The target is a cytoplasmic protein from Thalassospira xianhensis.

Target sequence: MQNIESPWTTASLKTAFEESSLIDSEEFKVEIVDGASPVLKVTANEFGDIELYVSVVEEQILTSVLLCKRSDIAEQAELEGMMLRNHKTILPLSAFGITTVAGEEWYEIFGAMSARSPISAFVTEVRTIANNAVEVVTELLADLMVQQAA

Starting nanobody, numbered sequentially along the chain: QVQLVESGGGLVQAGGSLRLSCAASESSFSEYIMGWFRQAPGPEREFVATILKSGGNTYYRNSVKGRFTISRDNAKNTVYLQMNNMKPEDTAVYYCAAIRLGGTGPLYATFYWGQGTQVTVSS

Folding the sequences together gives this model.
């Protein structure tokens, strides 16, 4: 009971994740990327080496995959409408969003959860978001592949 | 750079089965996501199935779910597509793809394509 009341820090979350028996060997690689405001970079090796960024902000764990720059999409309003209307159905445990990185807007898949969640919930969140990202790439790139000859 | 060669295409009766193979020229095969795509006469190339590096995770176009199975043998550098209960609408040139996602921004993927194999389903 007492340990459920303690919020994760970035460091304690990293350790608990790396030591969890719930992840397969070599499934994920985890690094701390900031010293003053540490963020975890989780490389999902089994999910095409997609990079997830995890931060603990107050009582919240935020997990994000950056998909592509907003500026690279021609029909932004149409895509954003599709995302908002459908992400509840097509993105378990996550949502589409727009975030700013170095002055540039990016589409993302992100999730937010309590920093007091058991480690099993965080493992599920990371794996689910990684899977969601691969699925979105597969569906979104199908039409683009018709136009990209090797 | 990886080179891909598809085989196993041909003519099949509706309701029949066919198995496609795609052999890769490169020992780094296990590092790619592998996929099958198809192009019917005239229209755009469409996603059929993908399989992650370990073979444990697979993704399918809804219209083939339950009928088609993607698998891979990393020791043989080969990916397969088992197609069951085939329908005339499955008629297409089938292409194998090796896919490397971008680390940041997986929608910036690089695709390496095979030359394609014709599959024809007669009624």
């Amino acid at each position: 009971m007492q340990n459920i009341e303690s919020p994760w820090t970035t460091a304690s979350l990293k350790t608990a994740f790396e030591e969890s028996s719930l992840i397969d060997s070599e499934e994920f690689k985890v690094e701390i990327v900031d010293g003053a405001s540490p963020v975890l970079k989780v490389t999902a090796n089994e999910f095409g080496d997609i990079e997830l960024y995890v931060s603990v902000v107050e009582e919240q764990i935020l997990t994000s995959v950056l998909l592509c720059k907003r500026s690279d999409i021609a029909e932004q309003a149409e895509l954003e409408g599709m995302m908002l209307r459908n992400h509840k159905t097509i993105l378990p445990l996550s949502a589409f969003g727009i975030t700013t990185v170095a002055g540039e807007e990016w589409y993302e898949i992100f999730g937010a959860m309590s920093a007091r969640s058991p480690i099993s919930a965080f493992v599920t969140e990371v794996r689910t978001i990684a899977n969601n990202a691969v699925e979105v790439v597969t569906e979104l790139l199908a039409d683009l592949m018709v136009q990209q000859a090797a | 750079q990886v080179q891909l060669v598809e085989s196993g295409g041909g003519l099949v009766q509706a309701g029949g089965s066919l198995r496609l193979s795609c052999a890769a020229s490169e020992s780094s095969f296990s590092e790619y996501i592998m996929g099958w795509f198809r192009q019917a006469p005239g229209p755009e190339r469409e996603f059929v199935a993908t399989i992650l590096k370990s073979g444990g995770n697979t993704y399918y176009r809804n219209s083939v779910k339950g009928r088609f199975t993607i698998s891979r043998d990393n020791a043989k550098n080969t990916v397969y597509l088992q197609m069951n209960n085939m329908k005339p609408e499955d008629t297409a040139v089938y292409y194998c793809a090796a896919i490397r996602l971008g680390g940041t921004g997986p929608l910036y993927a690089t695709f390496y394509w095979g030359q394609g194999t014709q599959v024809t389903v007669s009624s």

All structures and binding changes described here are computational predictions, not experimental observations.

## G103K

Binder G103, in CDR3, forms a backbone hydrogen bond with target E51. Under G103K, interaction with the target is predicted to be favoured, and the variant becomes the reference. Lysine keeps the bond and packs against target D49 and E51, an acidic patch that probably suits its positive charge.

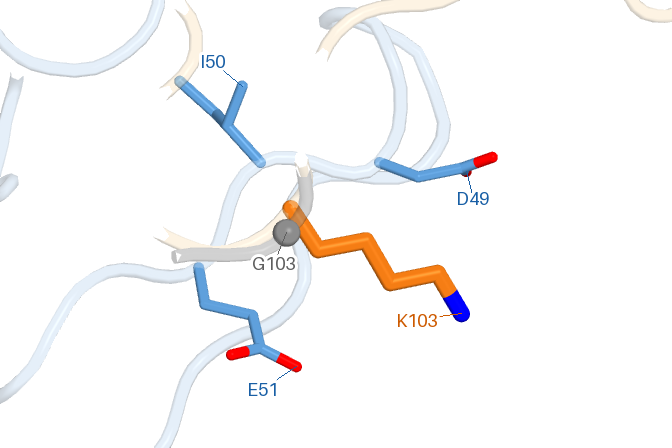
G103K beside target D49 and E51, with the old side chain gray, the new one orange and target residues blue. The close-ups each come from a single predicted structure, whose polar contacts are dashed; only those that persist from model to model count as bonds in the text.

## G56R and P106V

Binder G56 (CDR2) has no stable contact, while P106 (CDR3) rests on target I50, V65, L67 and V137. The pair is likely an improvement and is carried forward. R56 only grazes the target. V106 keeps most of proline's packing and forms backbone hydrogen bonds with target L66 and L67. Valine's backbone NH, which proline lacks, may aid strand pairing, though neither mutation is tested alone.

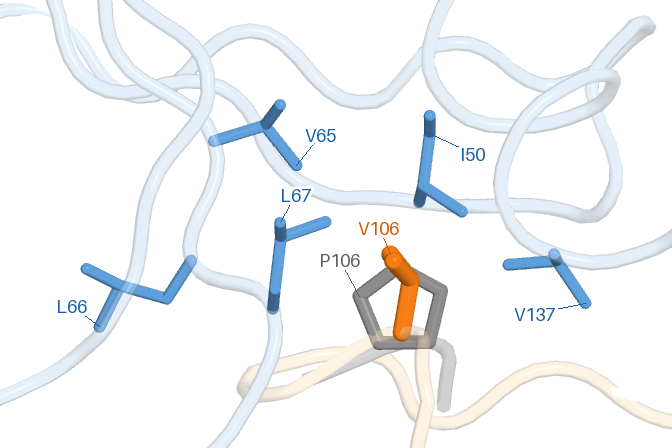
P106V among target I50, L66, L67 and V137.

## L52F and V106I

Binder L52 (CDR2) lies against target E46, F47 and V134, and V106 against target I50, L67 and V137. These mutations impair predicted binding and are dropped. F52 has the same partners and I106 adds target V65 and A133, but binder Y59 loses target N131. The extra bulk may displace neighbouring residues.

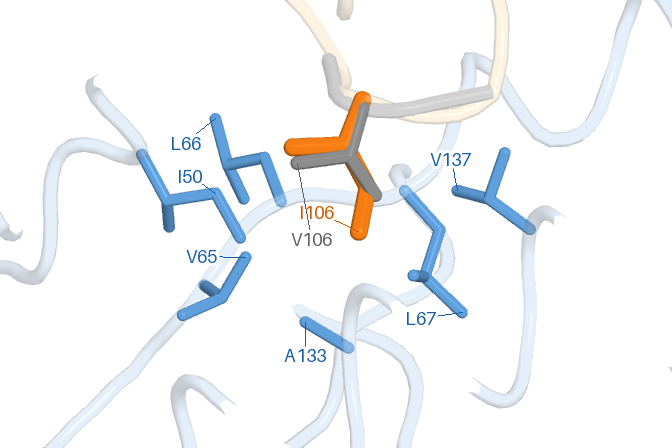
V106I near target V65, A133 and V137.

## Y108T

Binder Y108 (CDR3) packs against target C68, D72 and W106 and hydrogen-bonds to D72 and the K69 backbone. In the Y108T variant, the modelled interaction is weakened, so tyrosine stays. Threonine holds no stable contact, apparently being too short to replace the ring and its distant hydroxyl.

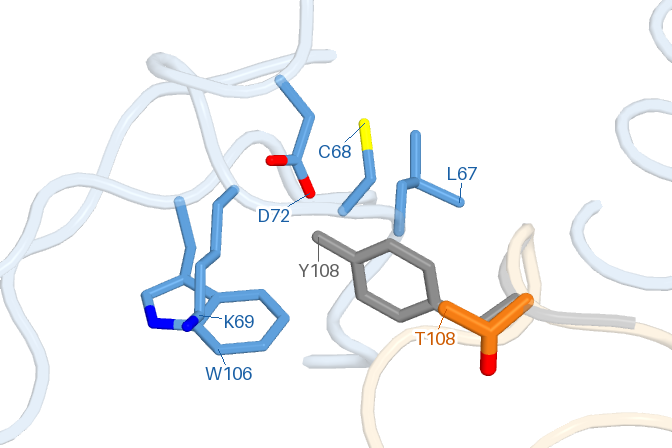
Y108T near target C68, K69, D72 and W106.

## L107F

Binder L107 (CDR3) bonds to the backbone of target L67 and packs against L67, C68, V137 and L140. Under L107F, the interface is expected to be about as strong, and the reference stands. Phenylalanine keeps the bond and trades target L140 for V136 and L141, plausibly an even hydrophobic exchange.

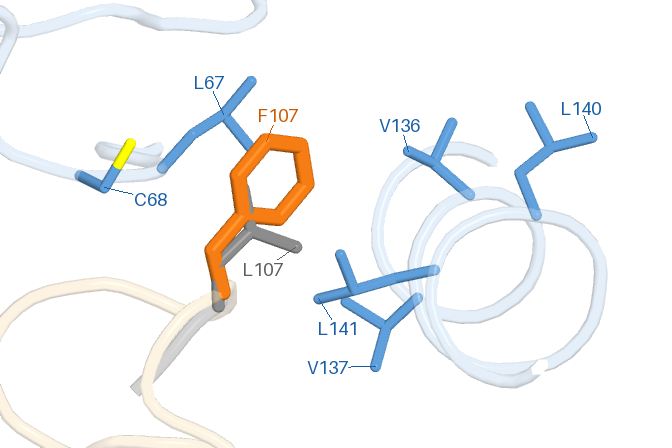
L107F among target L67, V136, L140 and L141.

## K53R and T104I

Binder K53 (CDR2) forms a salt bridge with target D49, and T104 (CDR3) brushes target W106. With both mutations, predicted interaction is favoured, giving a new reference. R53 keeps the bridge, packs against target G48 and hydrogen-bonds to the N45 backbone, while I104 makes only light contacts. Arginine's broad charged group may suit this loop, although the credit cannot be divided.

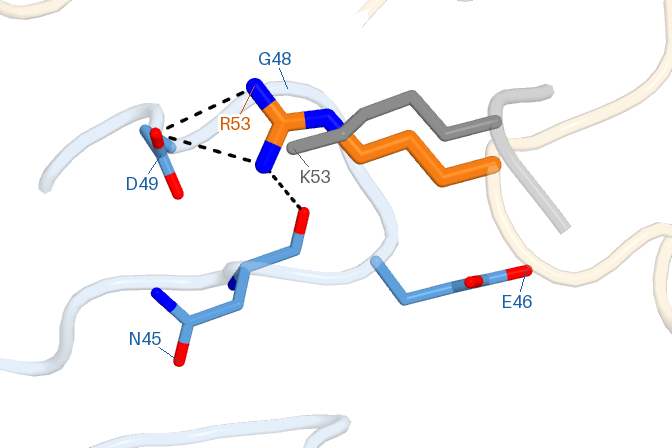
K53R beside target N45, G48 and D49.

## Y108V and A109I

In CDR3, binder Y108 engages target C68, K69, D72 and W106, while A109 grazes target V137. The pair is likely a large setback and is discarded. I109 packs against target V137, but binder V106 and F111 lose that contact, and V108 merely brushes target L67. As with threonine, losing the tyrosine's contacts probably contributes.

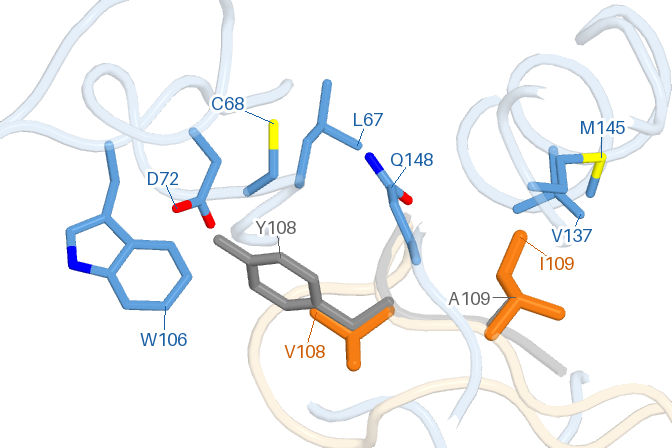
Y108V and A109I near target L67, D72, W106 and V137.

## G102F and F111H

In CDR3, binder G102 lightly touches target I50, and F111 packs against target V137 and L141. These mutations severely impair predicted binding and are not kept. The variant cannot be placed reliably on the target, so its contacts offer no explanation.

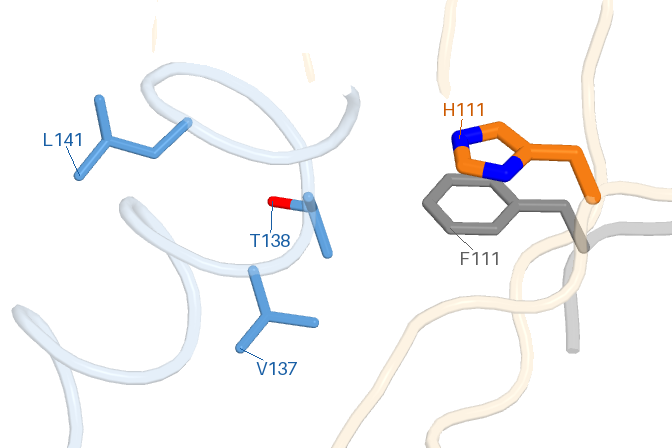
F111H near target V137 and L141.

## L107W

Binder L107 now packs against target L67, C68, V137 and M145. In the L107W variant, the computed interaction is roughly preserved, and leucine stays. Tryptophan keeps the backbone bond and reaches target L79, M83 and V136, but leaves V137 and M145. The site appears to accommodate a larger hydrophobic group without rewarding it.

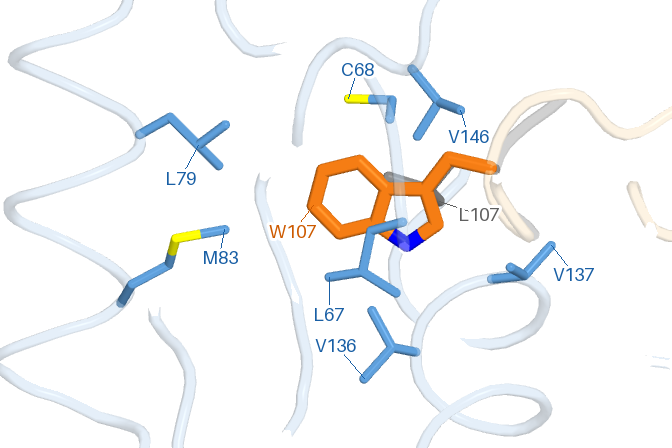
L107W among target L67, L79, M83 and V136.

## L52N and Y59L

In CDR2, binder L52 packs against target E46 and F47, and Y59 hydrogen-bonds to target N131. Under these mutations, the predicted interface becomes much weaker, and the reference stands. N52 bonds to target E46 but loses its packing, L59 moves onto target V134 and E135, and binder S54 and N57 each lose a bond to E46. Shorter reach at either position may be responsible.

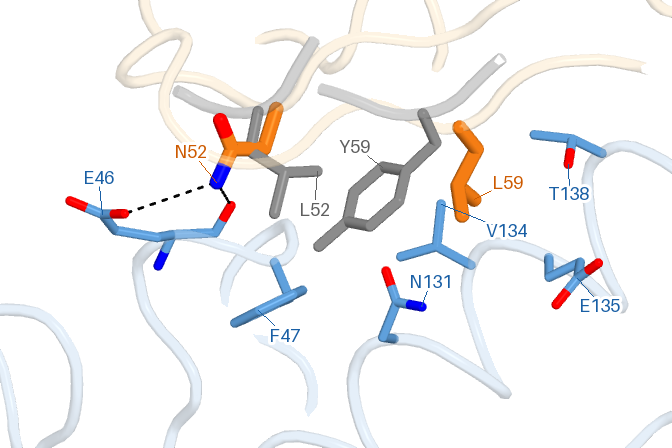
L52N and Y59L near target E46, F47, N131 and E135.

## T50S

Binder T50 (CDR2) sits in light contact with target V134 and T138. Under T50S, predicted interaction is essentially unaffected, and threonine is retained. Serine makes no lasting contact, suggesting that the missing methyl contributes little here.

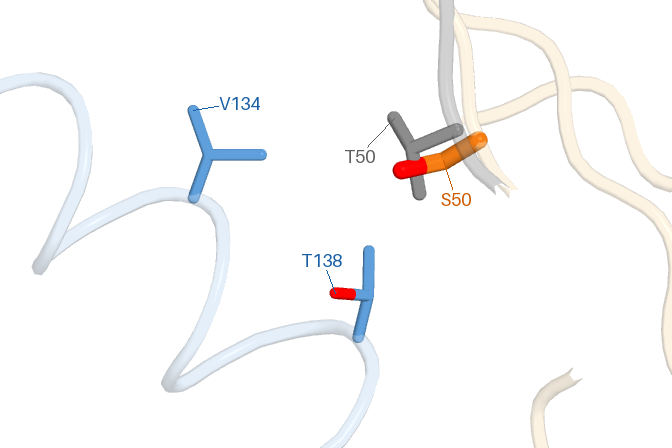
T50S near target V134 and T138.

## R56G and L101A

Binder R56 hydrogen-bonds to the backbone of target S25, and L101 (CDR3) packs against target I50 and V137. The pair is likely a setback and is dropped. G56 loses contact, and A101 only skims target G48 and I50. Either the lost bond or the reduced hydrophobic cover could account for this.

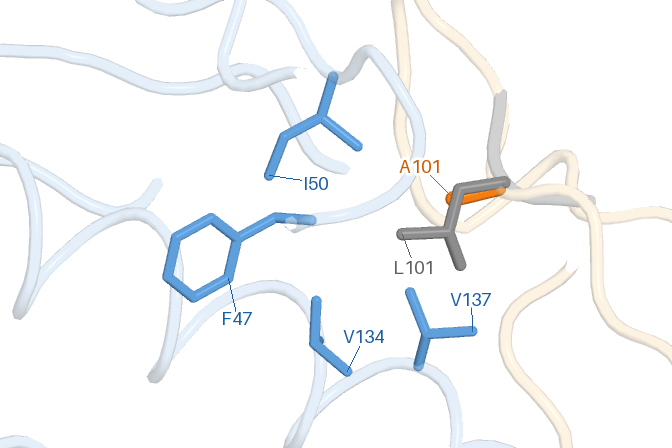
L101A near target I50, V134 and V137.

## L52K and S54T

In CDR2, binder L52 lies against target E46 and F47, and S54 hydrogen-bonds to E46. These mutations improve predicted binding and enter the reference. K52 keeps the packing, hydrogen-bonds to target N131 and forms a salt bridge with E135. T54 keeps serine's bonds and adds packing against target E46. Lysine may fit because it pairs a nonpolar stem with a charged tip, but its effect is not isolated.

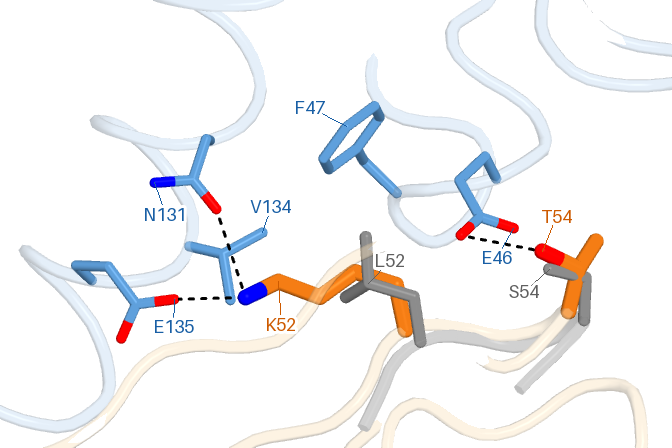
L52K and S54T among target E46, F47, N131 and E135.

## Y59E and G102L

Binder Y59 now rests on target E135, and G102 grazes target I50. In this variant, the modelled interaction is greatly weakened, so neither mutation is kept. The nanobody shifts, L102 finds no stable partner, and E59 bonds to target N131 but lies near the like-charged E135. Repulsion, loss of glycine's flexibility, or both may be involved.

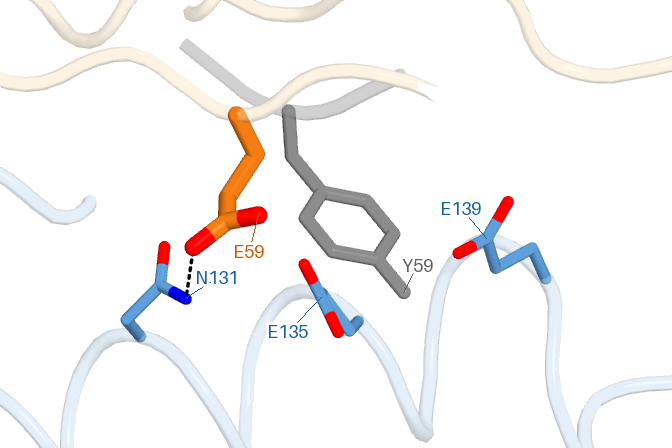
Y59E beside target N131 and E135.

## R53H and L107Y

Binder R53 engages target N45 through G48 at several points and forms a salt bridge with D49, while L107 packs against target L67, C68, V137 and M145. Under these mutations, the interface is expected to become much weaker, and the reference stands. H53 loses the bridge, and Y107 shifts toward target L141 and L144. Since other aromatics are tolerated at binder position 107, the lost charge or tyrosine's hydroxyl is a likelier cause than size.

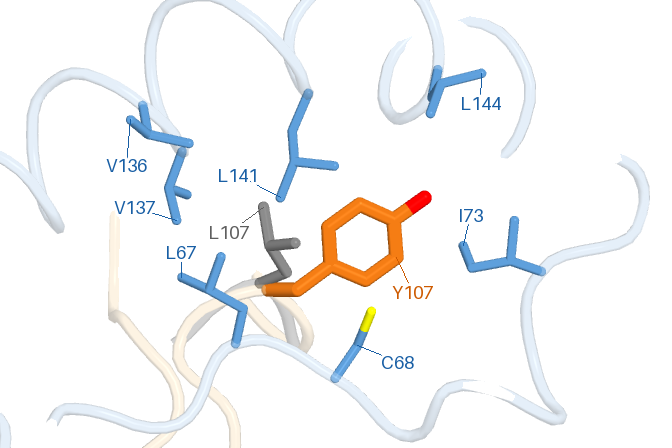
L107Y among target C68, L141 and L144.

## G55N and G105V

Binder G55 (CDR2) brushes target E46, and G105 (CDR3) forms a backbone hydrogen bond with target L66. With both mutations, predicted interaction is disfavoured, and the glycines stay. N55 has no stable contact. V105 packs against target C68 and W106, but its backbone bond disappears, as does binder V106's bond to target L67. The branched side chain may disturb strand pairing.

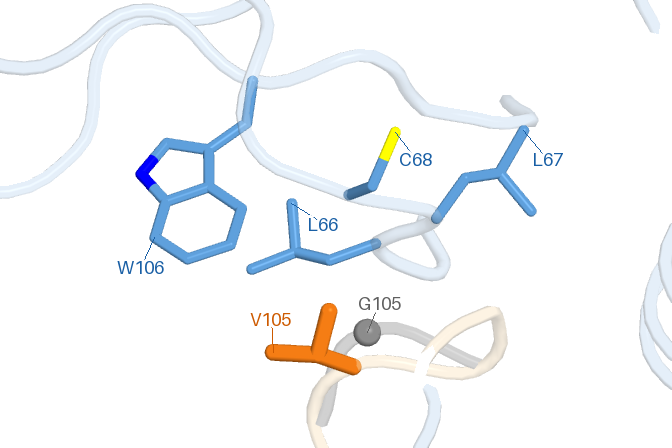
G105V near target L66, C68 and W106.

## What the target wants

The best design carries L52K, K53R, S54T, G56R, G103K, T104I and P106V. It is predicted to bind far better than the starting nanobody, with a confidently modelled interface.

Final sequence: QVQLVESGGGLVQAGGSLRLSCAASESSFSEYIMGWFRQAPGPEREFVATIKRTGRNTYYRNSVKGRFTISRDNAKNTVYLQMNNMKPEDTAVYYCAAIRLGKIGVLYATFYWGQGTQVTVSS

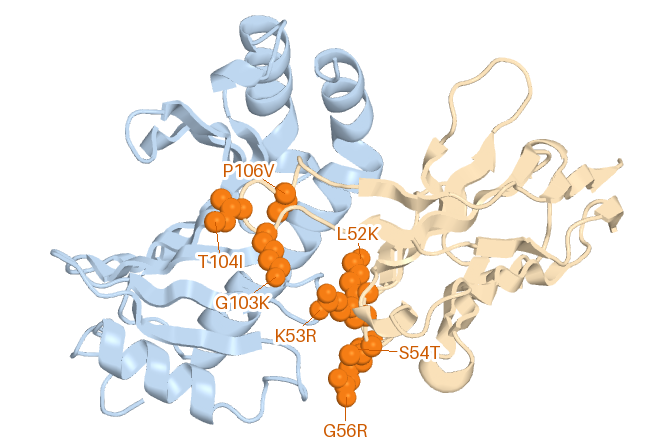
The final complex, with the target pale blue, the binder pale orange and side chains that differ from the start as orange spheres.

The predictions favour a CDR3 that pairs its backbone with target L66 and L67, using glycine at binder 105 and valine at 106. Hydrophobic side chains at binder 101, 106, 107 and 111 cover the surface around target I50, L67 and V137, with leucine, phenylalanine and tryptophan about equal at 107. Tyrosine at binder 108 supplies both packing and hydrogen bonds around target D72.

Along the acidic patches, they favour long, positive side chains: binder K52 toward target E135, and R53 and K103 toward target D49. Binder T54 and N57 add hydrogen bonds to target E46.

The clearest change to avoid is shortening binder Y108. Evidence from paired mutations also argues against replacing binder G102 or G105 with bulky residues, trimming L101, removing the charge at 53, or placing an acid near target E135.